How does a binder grip a surface where oily and charged groups lie side by side? The target, a response regulatory domain-containing protein from Sphingobacteriaceae, presents strands bearing aromatic and aliphatic side chains, flanked by helices rich in glutamate and lysine. The binder is a 120-residue nanobody.

Target sequence: MANFRINMLVIDDDDINIFIIKKVIEKTGYEVDMISKSNGQLAVDYLSSIANNVEIFPHIILVDINMPVLNGWEFLEVYEKLNIQRQKVFLYMLSSSVYEYDIEKAKGFKAVDGFISKPLTIERLKELLQVVTP

Starting nanobody: QWQLVESGGGLVQAGGSLRLSCTASGFTHIIDDMGWYRQTAGNEREWVALIKKGGAARYADSVKGRFTISRDNAKNTVYLQMNSLKPEDTAVYYCTAEILISPGFFRFYWGQGTPVTVSS

Co-folded model of the target and the binder:
Amino acid sequence: MANFRINMLVIDDDDINIFIIKKVIEKTGYEVDMISKSNGQLAVDYLSSIANNVEIFPHIILVDINMPVLNGWEFLEVYEKLNIQRQKVFLYMLSSSVYEYDIEKAKGFKAVDGFISKPLTIERLKELLQVVTP
Amino acid sequence: QWQLVESGGGLVQAGGSLRLSCTASGFTHIIDDMGWYRQTAGNEREWVALIKKGGAARYADSVKGRFTISRDNAKNTVYLQMNSLKPEDTAVYYCTAEILISPGFFRFYWGQGTPVTVSS
């Protein structure tokens, strides 16, 4: 647990949510290097710039559905076409609510590993981090 | 931890039938929905069919009346019976599963795919 550092990318334009996620991570006891991007385009640019650097490429990406400038769905469309991951990346969609339409839409993206309604609790975050730990 | 293993793909002549199966293993959570997608080269993935844990099934219009989805919850296996196959059904078929981890937290899994070729 403490011996493996997890690279996490959070794509969300809500600074309050970013702060909450950081505080919840601290409570899990996992060592996580978190980077946030406030929209999908900034996230695409970041991931493209680090595509060949496995040491910092995310193990986990959390993607909010509703964002300005390349929303979560549009980000996924671009991300899948880039085909830039060199190792398994676990990607979860985040939403304020659990609408079946959004869950069904998320399932249509092969890159998407799951769907989480906010808030991201300690328990949910531990489940998420445990999957990537060797 | 989770594995989805597809089988039953292959080459068949138009008008023929194939039965795909997919078994989920290595799980400790409830498997909610199971289903199938397909993809041809250069195209987006197309939803084919979905079956809920309770047995309710839905189909894409392109396969209604020809394909039947079923599941065996005891074996965590989903089946796709494909009848009256057409060359247009040629694709790689992917099994999918939705795992309920807790309320509001779902995990999605995809199989590695099984190719189906329908010759005319």
């Amino acid at each position: 647990m403490a011996n493996f550092r997890i690279n996490m990318l959070v794509i969300d334009d809500d600074d309050i949510n970013i702060f909450i996620i950081k505080k919840v991570i601290e409570k899990t006891g996992y060592e996580v290097d978190m980077i946030s991007k406030s929209n999908g385009q900034l996230a695409v640019d970041y991931l493209s710039s680090i595509a060949n650097n496995v040491e910092i490429f995310p193990h986990i990406i959390l993607v909010d559905i509703n964002m300005p400038v390349l929303n979560g769905w549009e980000f996924l469309e671009v991300y899948e076409k880039l085909n830039i991951q060199r190792q398994k990346v676990f990607l979860y969609m985040l939403s304020s609510s659990v609408y079946e339409y959004d869950i069904e839409k998320a399932k249509g993206f092969k890159a998407v590993d799951g769907f989480i309604s906010k808030p991201l609790t300690i328990e949910r975050l531990k489940e998420l981090l445990q999957v990537v730990t060797p | 931890q989770w594995q989805l293993v597809e089988s039953g793909g292959g080459l068949v002549q138009a008008g023929g039938s194939l039965r795909l199966s997919c078994t989920a293993s290595g799980f400790t959570h409830i498997i909610d929905d199971m289903g199938w997608y397909r993809q041809t080269a250069g195209n987006e993935r197309e939803w084919v069919a979905l079956i809920k844990k309770g047995g309710a099934a839905r189909y894409a219009d392109s396969v209604k009346g020809r394909f039947t989805i079923s599941r065996d919850n005891a074996k965590n296996t989903v089946y796709l019976q494909m009848n009256s196959l057409k060359p247009e059904d040629t694709a790689v078929y992917y099994c999918t599963a939705e795992i309920l981890i807790s309320p509001g937290f779902f995990r999605f899994y995809w199989g590695q795919g099984t190719p189906v070729t329908v010759s005319s």

All structures and outcomes here are computed predictions, and none has been measured. Numbering is sequential along each chain and follows no antibody scheme. Replacements are always in the binder, and each mutant is compared with the reference, the best design so far, initially the starting nanobody.

What does I101H+S102Y+F105M+F108W do to affinity for the target?

It lowers predicted affinity. These CDR3 replacements look reasonable locally: H101 and Y102 engage target E127, and M105 adds target L128 to the contacts phenylalanine makes. W108 gains a hydrogen bond to the backbone of target V112 but leaves target I103. Elsewhere, binder D33 and K52 lose their salt bridges to target K107 and E100. Those losses may outweigh the gains, though no single replacement can be blamed.

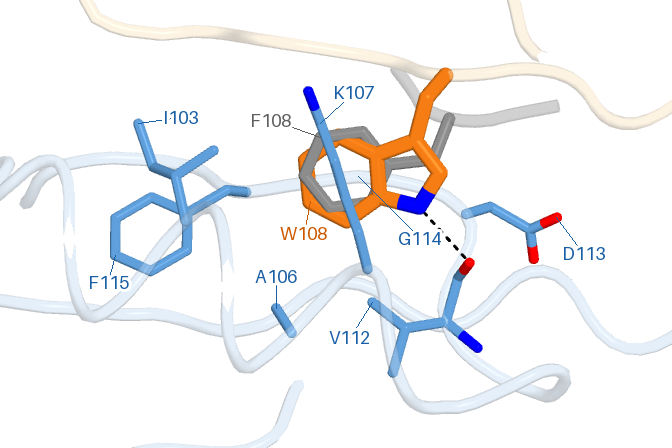
F108W beside target I103, K107 and V112, with the old side chain gray, the new one orange and target residues blue. Dashes in these pictures mark polar contacts in a single prediction; only those that persist from model to model count as bonds in the text.

Compared with the reference, does F108L improve binding?

No, predicted binding declines sharply. Binder F108 lies against target I103, A106, K107 and the stretch from V112 to F115, while its backbone pairs with target D113. With leucine, no reliable bound structure emerges. Leucine is hydrophobic too, so the site probably needs the breadth of a flat ring.

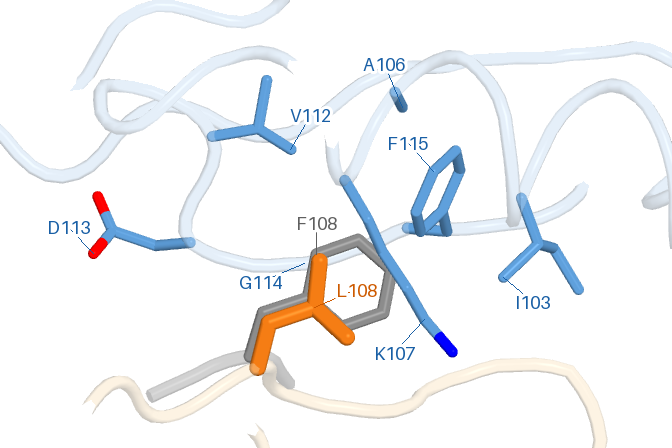
F108L among target I103, A106, K107 and F115.

Should D33E+L50Y+F105R+F108Y be avoided?

Yes, modelled binding drops steeply, and the mutant cannot be placed with confidence. In the reference, binder D33 pairs with target K107, binder L50 grazes that lysine, and both phenylalanines are well nestled. Arginine at binder 105 would bring positive charge beside target I116 and R124, one plausible cost among the four replacements.

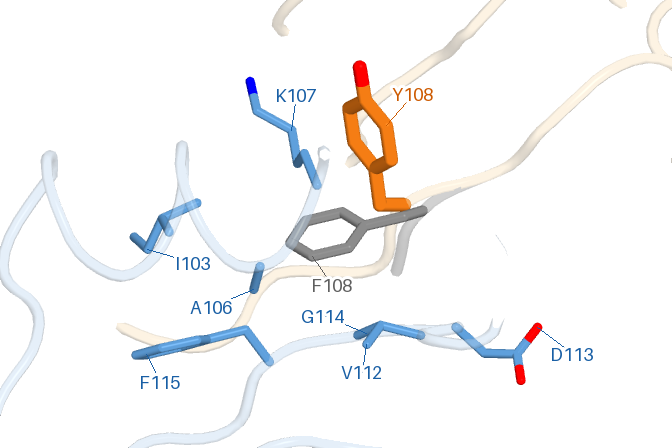
F108Y laid onto the reference pose, near target I103, K107 and D113.

Does D32E+E98Q+L100N+S102V make the association less stable?

No, it is predicted to become more stable, and this mutant becomes the reference. In CDR3, S102 only brushes target R124, whereas valine rests against target R124 and E127, probably using the carbon stems of these charged residues. Binder Q98 trades a salt bridge with target K107 for a hydrogen bond. Binder positions 32 and 100 make no lasting contact before or after. Binder Y37 gains a hydrogen bond to target E104, while binder D33 and R58 lose their salt bridges. The added packing may explain the gain, but it is not tested alone.

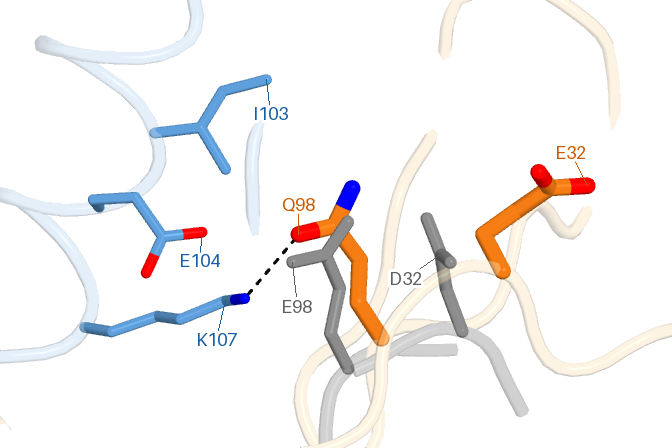
E98Q and D32E with target I103, E104 and K107.

Is G104S a stronger binder than the reference, or a weaker one?

A weaker one, by prediction. This CDR3 position keeps its backbone hydrogen bond with target S117, but binder V102 slips off target E127. Glycine may allow a loop shape that a side chain disturbs.

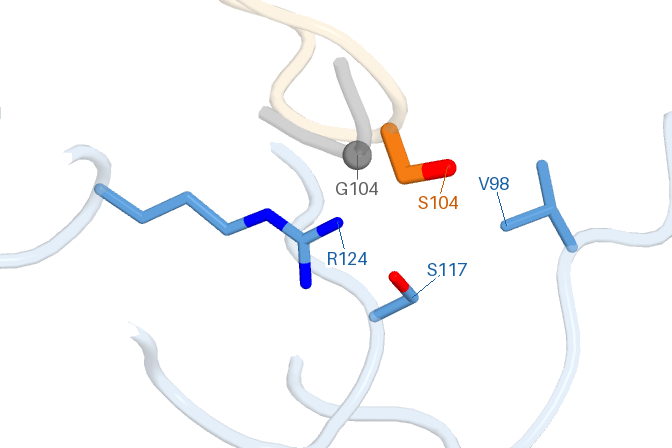
G104S near target V98, S117 and R124.

What does L50I+R58Y+P103G+F108P do to affinity?

It greatly lowers computed affinity, leaving no dependable pose. In the reference, CDR2 residues L50 and R58 only skim the target, while binder P103 and F108 make backbone hydrogen bonds to target R124 and D113. Proline at 108 removes both the aromatic ring and the backbone NH, and glycine at 103 may loosen the loop. Either could contribute.

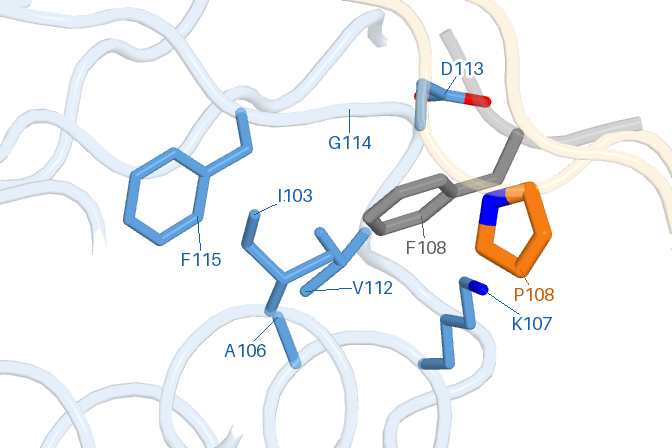
F108P laid onto the reference pose, beside target V112, D113 and G114.

Does D33E bind better than the reference?

Yes, predicted binding improves, and the replacement is carried forward. In CDR1, D33 sits near the like charges of target E100 and E104. Glutamate, one carbon longer, forms a salt bridge with target K107. Binder L50 and R58 also engage target E104, although binder Y37 loses its hydrogen bond there. Since the charge is unchanged, reach is the likely advantage.

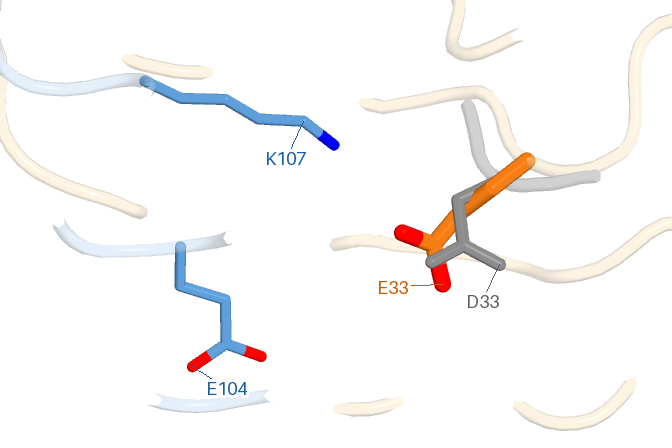
D33E with target E104 and K107.

Should I99V+N100L+I101Q be avoided?

No, it boosts modelled binding and becomes the reference. Binder I101 only leans on target E127; glutamine keeps that contact and adds a hydrogen bond, its amide suiting the carboxylate. Binder positions 99 and 100 stay without steady contact, and binder F106 loses packing against target V98, I103 and F115. The new bond may help, but effects on loop shape cannot be separated from it.

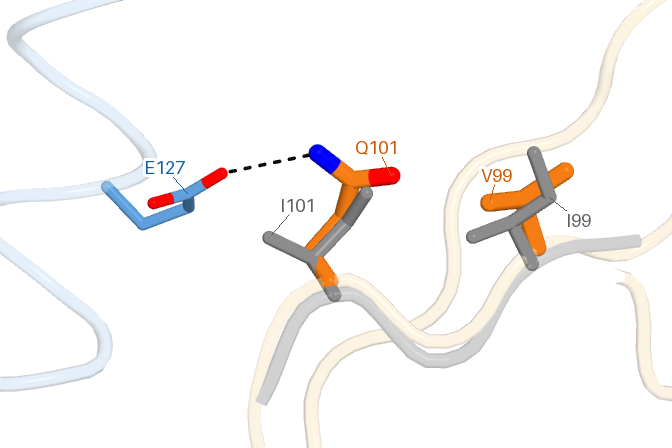
I101Q and I99V with target E127.

Does F108Y make the association less stable?

Yes, it is expected to be less stable. Tyrosine keeps the ring's contacts and adds a hydrogen bond to the backbone of target I103. However, binder framework residue R45 loses its bonds to the backbone of target K107 and F109, and binder E33 approaches the like charge of target E104. Accommodating the hydroxyl may shift the binder at a cost that new hydrogen bonds, here and elsewhere, do not repay.

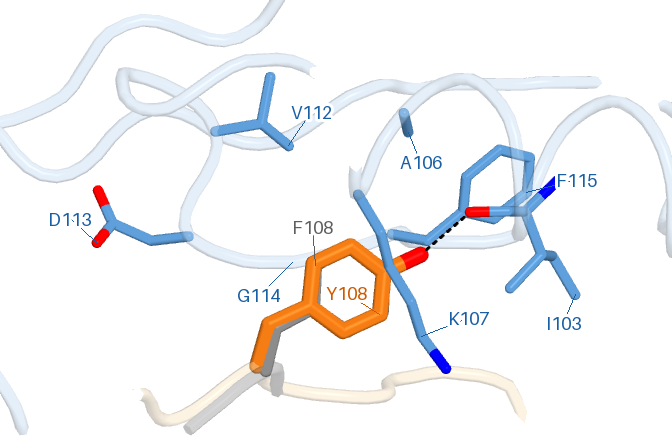
F108Y among target I103, A106, K107 and V112.

Which better describes H29F+A57T+V102S+P103L, stronger than the reference or weaker?

Weaker, as modelled. Binder S102 hydrogen-bonds to target E127 but gives up valine's packing along target E123, R124 and E127, and binder Q101 loses its hold on that same E127. Binder L103 retains the backbone bond to target R124, while binder F29 and T57 have no steady partner. A looser fit against this helix is the likely cost.

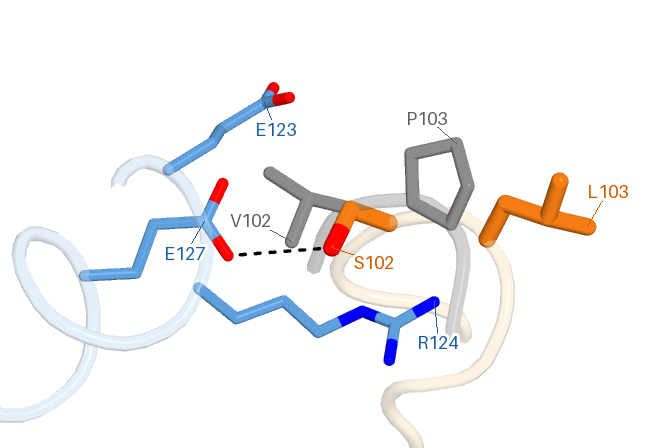
V102S and P103L beside target E123, R124 and E127.

What happens to affinity with R58I+G104L+F105M?

Predicted affinity falls. Isoleucine cannot make the salt bridges from binder R58 to target E100 and E104. Binder L104 keeps the backbone bond to target S117, and both it and M105 add contact with target R124. Binder R107 and F108, however, lose target V131 and A106, respectively. The missing charge pairs and a shifted loop could both matter.

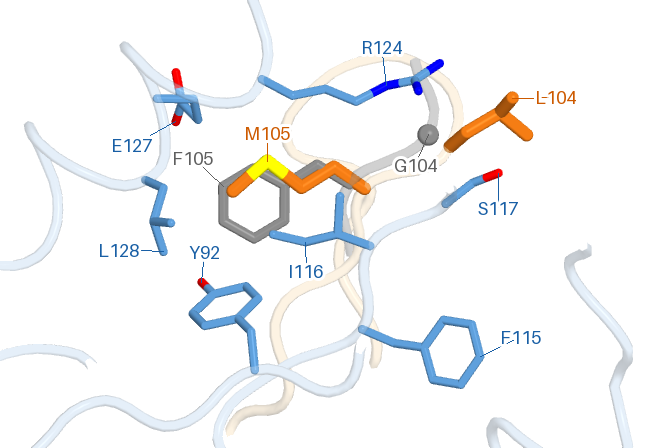
F105M and G104L near target Y92, I116, S117 and R124.

Does G104S+F106S+R107K+F108L improve on the reference?

No, computed binding declines severely, with no trustworthy structure to inspect. In the reference, this stretch pairs its backbone with target S117, F115 and D113, and binder R107 touches target V131. G104S and F108L are each unfavorable alone in earlier references, so both probably contribute.

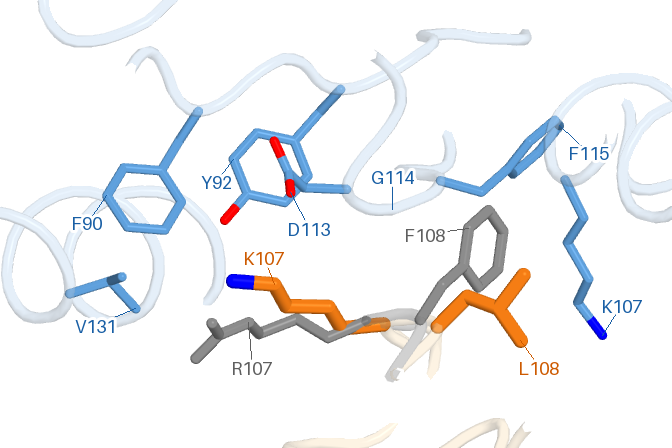
F108L and R107K laid onto the reference pose, near target Y92, D113, F115 and V131.

Should F108D be avoided?

Yes, predicted binding drops heavily, and the bound arrangement becomes uncertain. Aspartate removes the ring and would put a negative charge among target I103, A106 and V112, where shedding its water is probably costly.

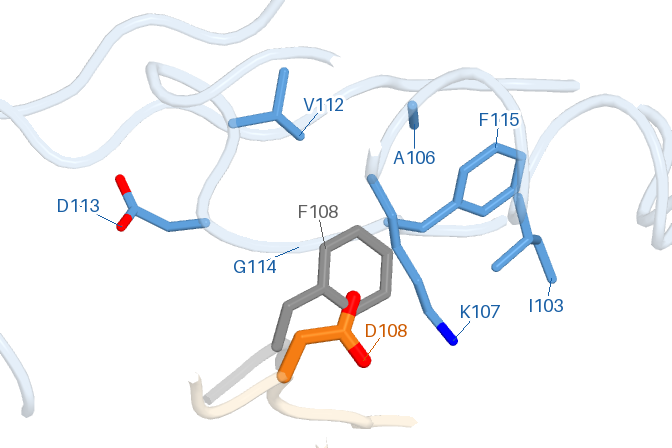
F108D laid onto the reference pose, among target I103, A106, V112 and D113.

Does V102I+G104Y+F105E+F106R destabilize the association?

Yes, the modelled association is far less stable and has no convincing pose. Binder F105 normally lies against target Y92, I116, E127 and L128, where glutamate would face oily groups and a like charge. The other replacements alter a helix contact and two backbone-pairing positions, so the cause may be shared.

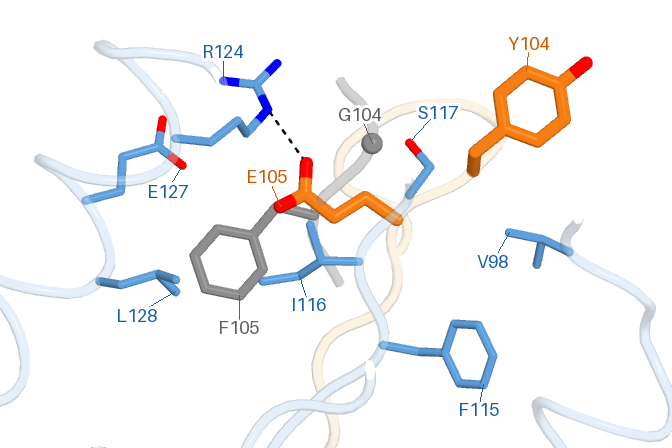
F105E and G104Y near target I116, S117, E127 and L128.

Is F108M stronger or weaker than the reference?

Far weaker, by prediction. Methionine keeps the backbone bond to target D113 and most of the packing, but misses target I103. Binder Y37 also loses its bond to the backbone of target E104. These modest differences do not fully explain so large a fall; a flexible chain may fill the site less well than a rigid ring.

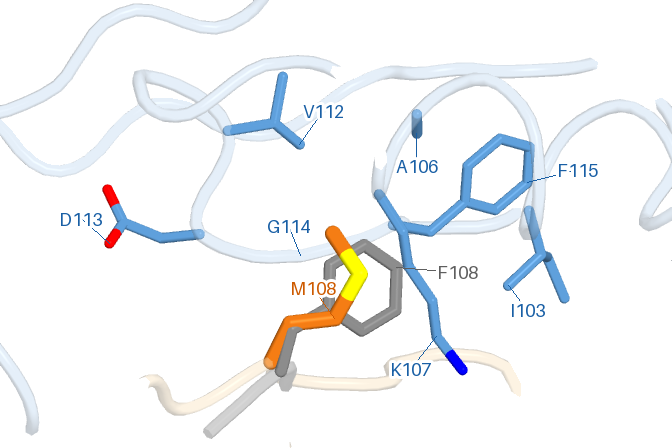
F108M among target I103, A106, K107 and D113.

Which design ranks highest overall?

The one carrying D32E+D33E+E98Q+I99V+I101Q+S102V, with position 100 back at leucine. It is predicted to bind far better than the starting nanobody, through a confidently modelled interface.

Final sequence: QWQLVESGGGLVQAGGSLRLSCTASGFTHIIEEMGWYRQTAGNEREWVALIKKGGAARYADSVKGRFTISRDNAKNTVYLQMNSLKPEDTAVYYCTAQVLQVPGFFRFYWGQGTPVTVSS

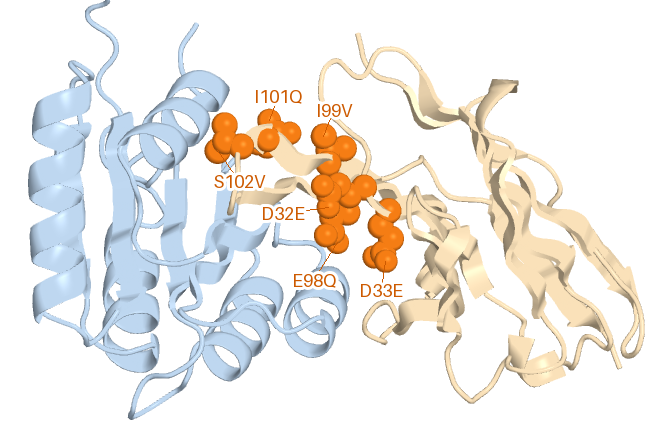
The final complex, with the target pale blue, the binder pale orange and side chains that differ from the start as orange spheres.

What does this target want from a binder?

The predictions favor a CDR3 that pairs its backbone with target D113, F115 and S117, with phenylalanine at binder 108 and glycine at binder 104. They also favor glutamate at binder 33, long enough to reach target K107. With support only from combined replacements, they favor binder F105 on the hydrophobic patch, V102 and Q101 for packing and hydrogen bonding around target E127, and a positive binder R58 facing target E100 and E104. They disfavor a nonaromatic residue or an added hydroxyl at binder 108, a side chain at binder 104, and probably charge at binder 105.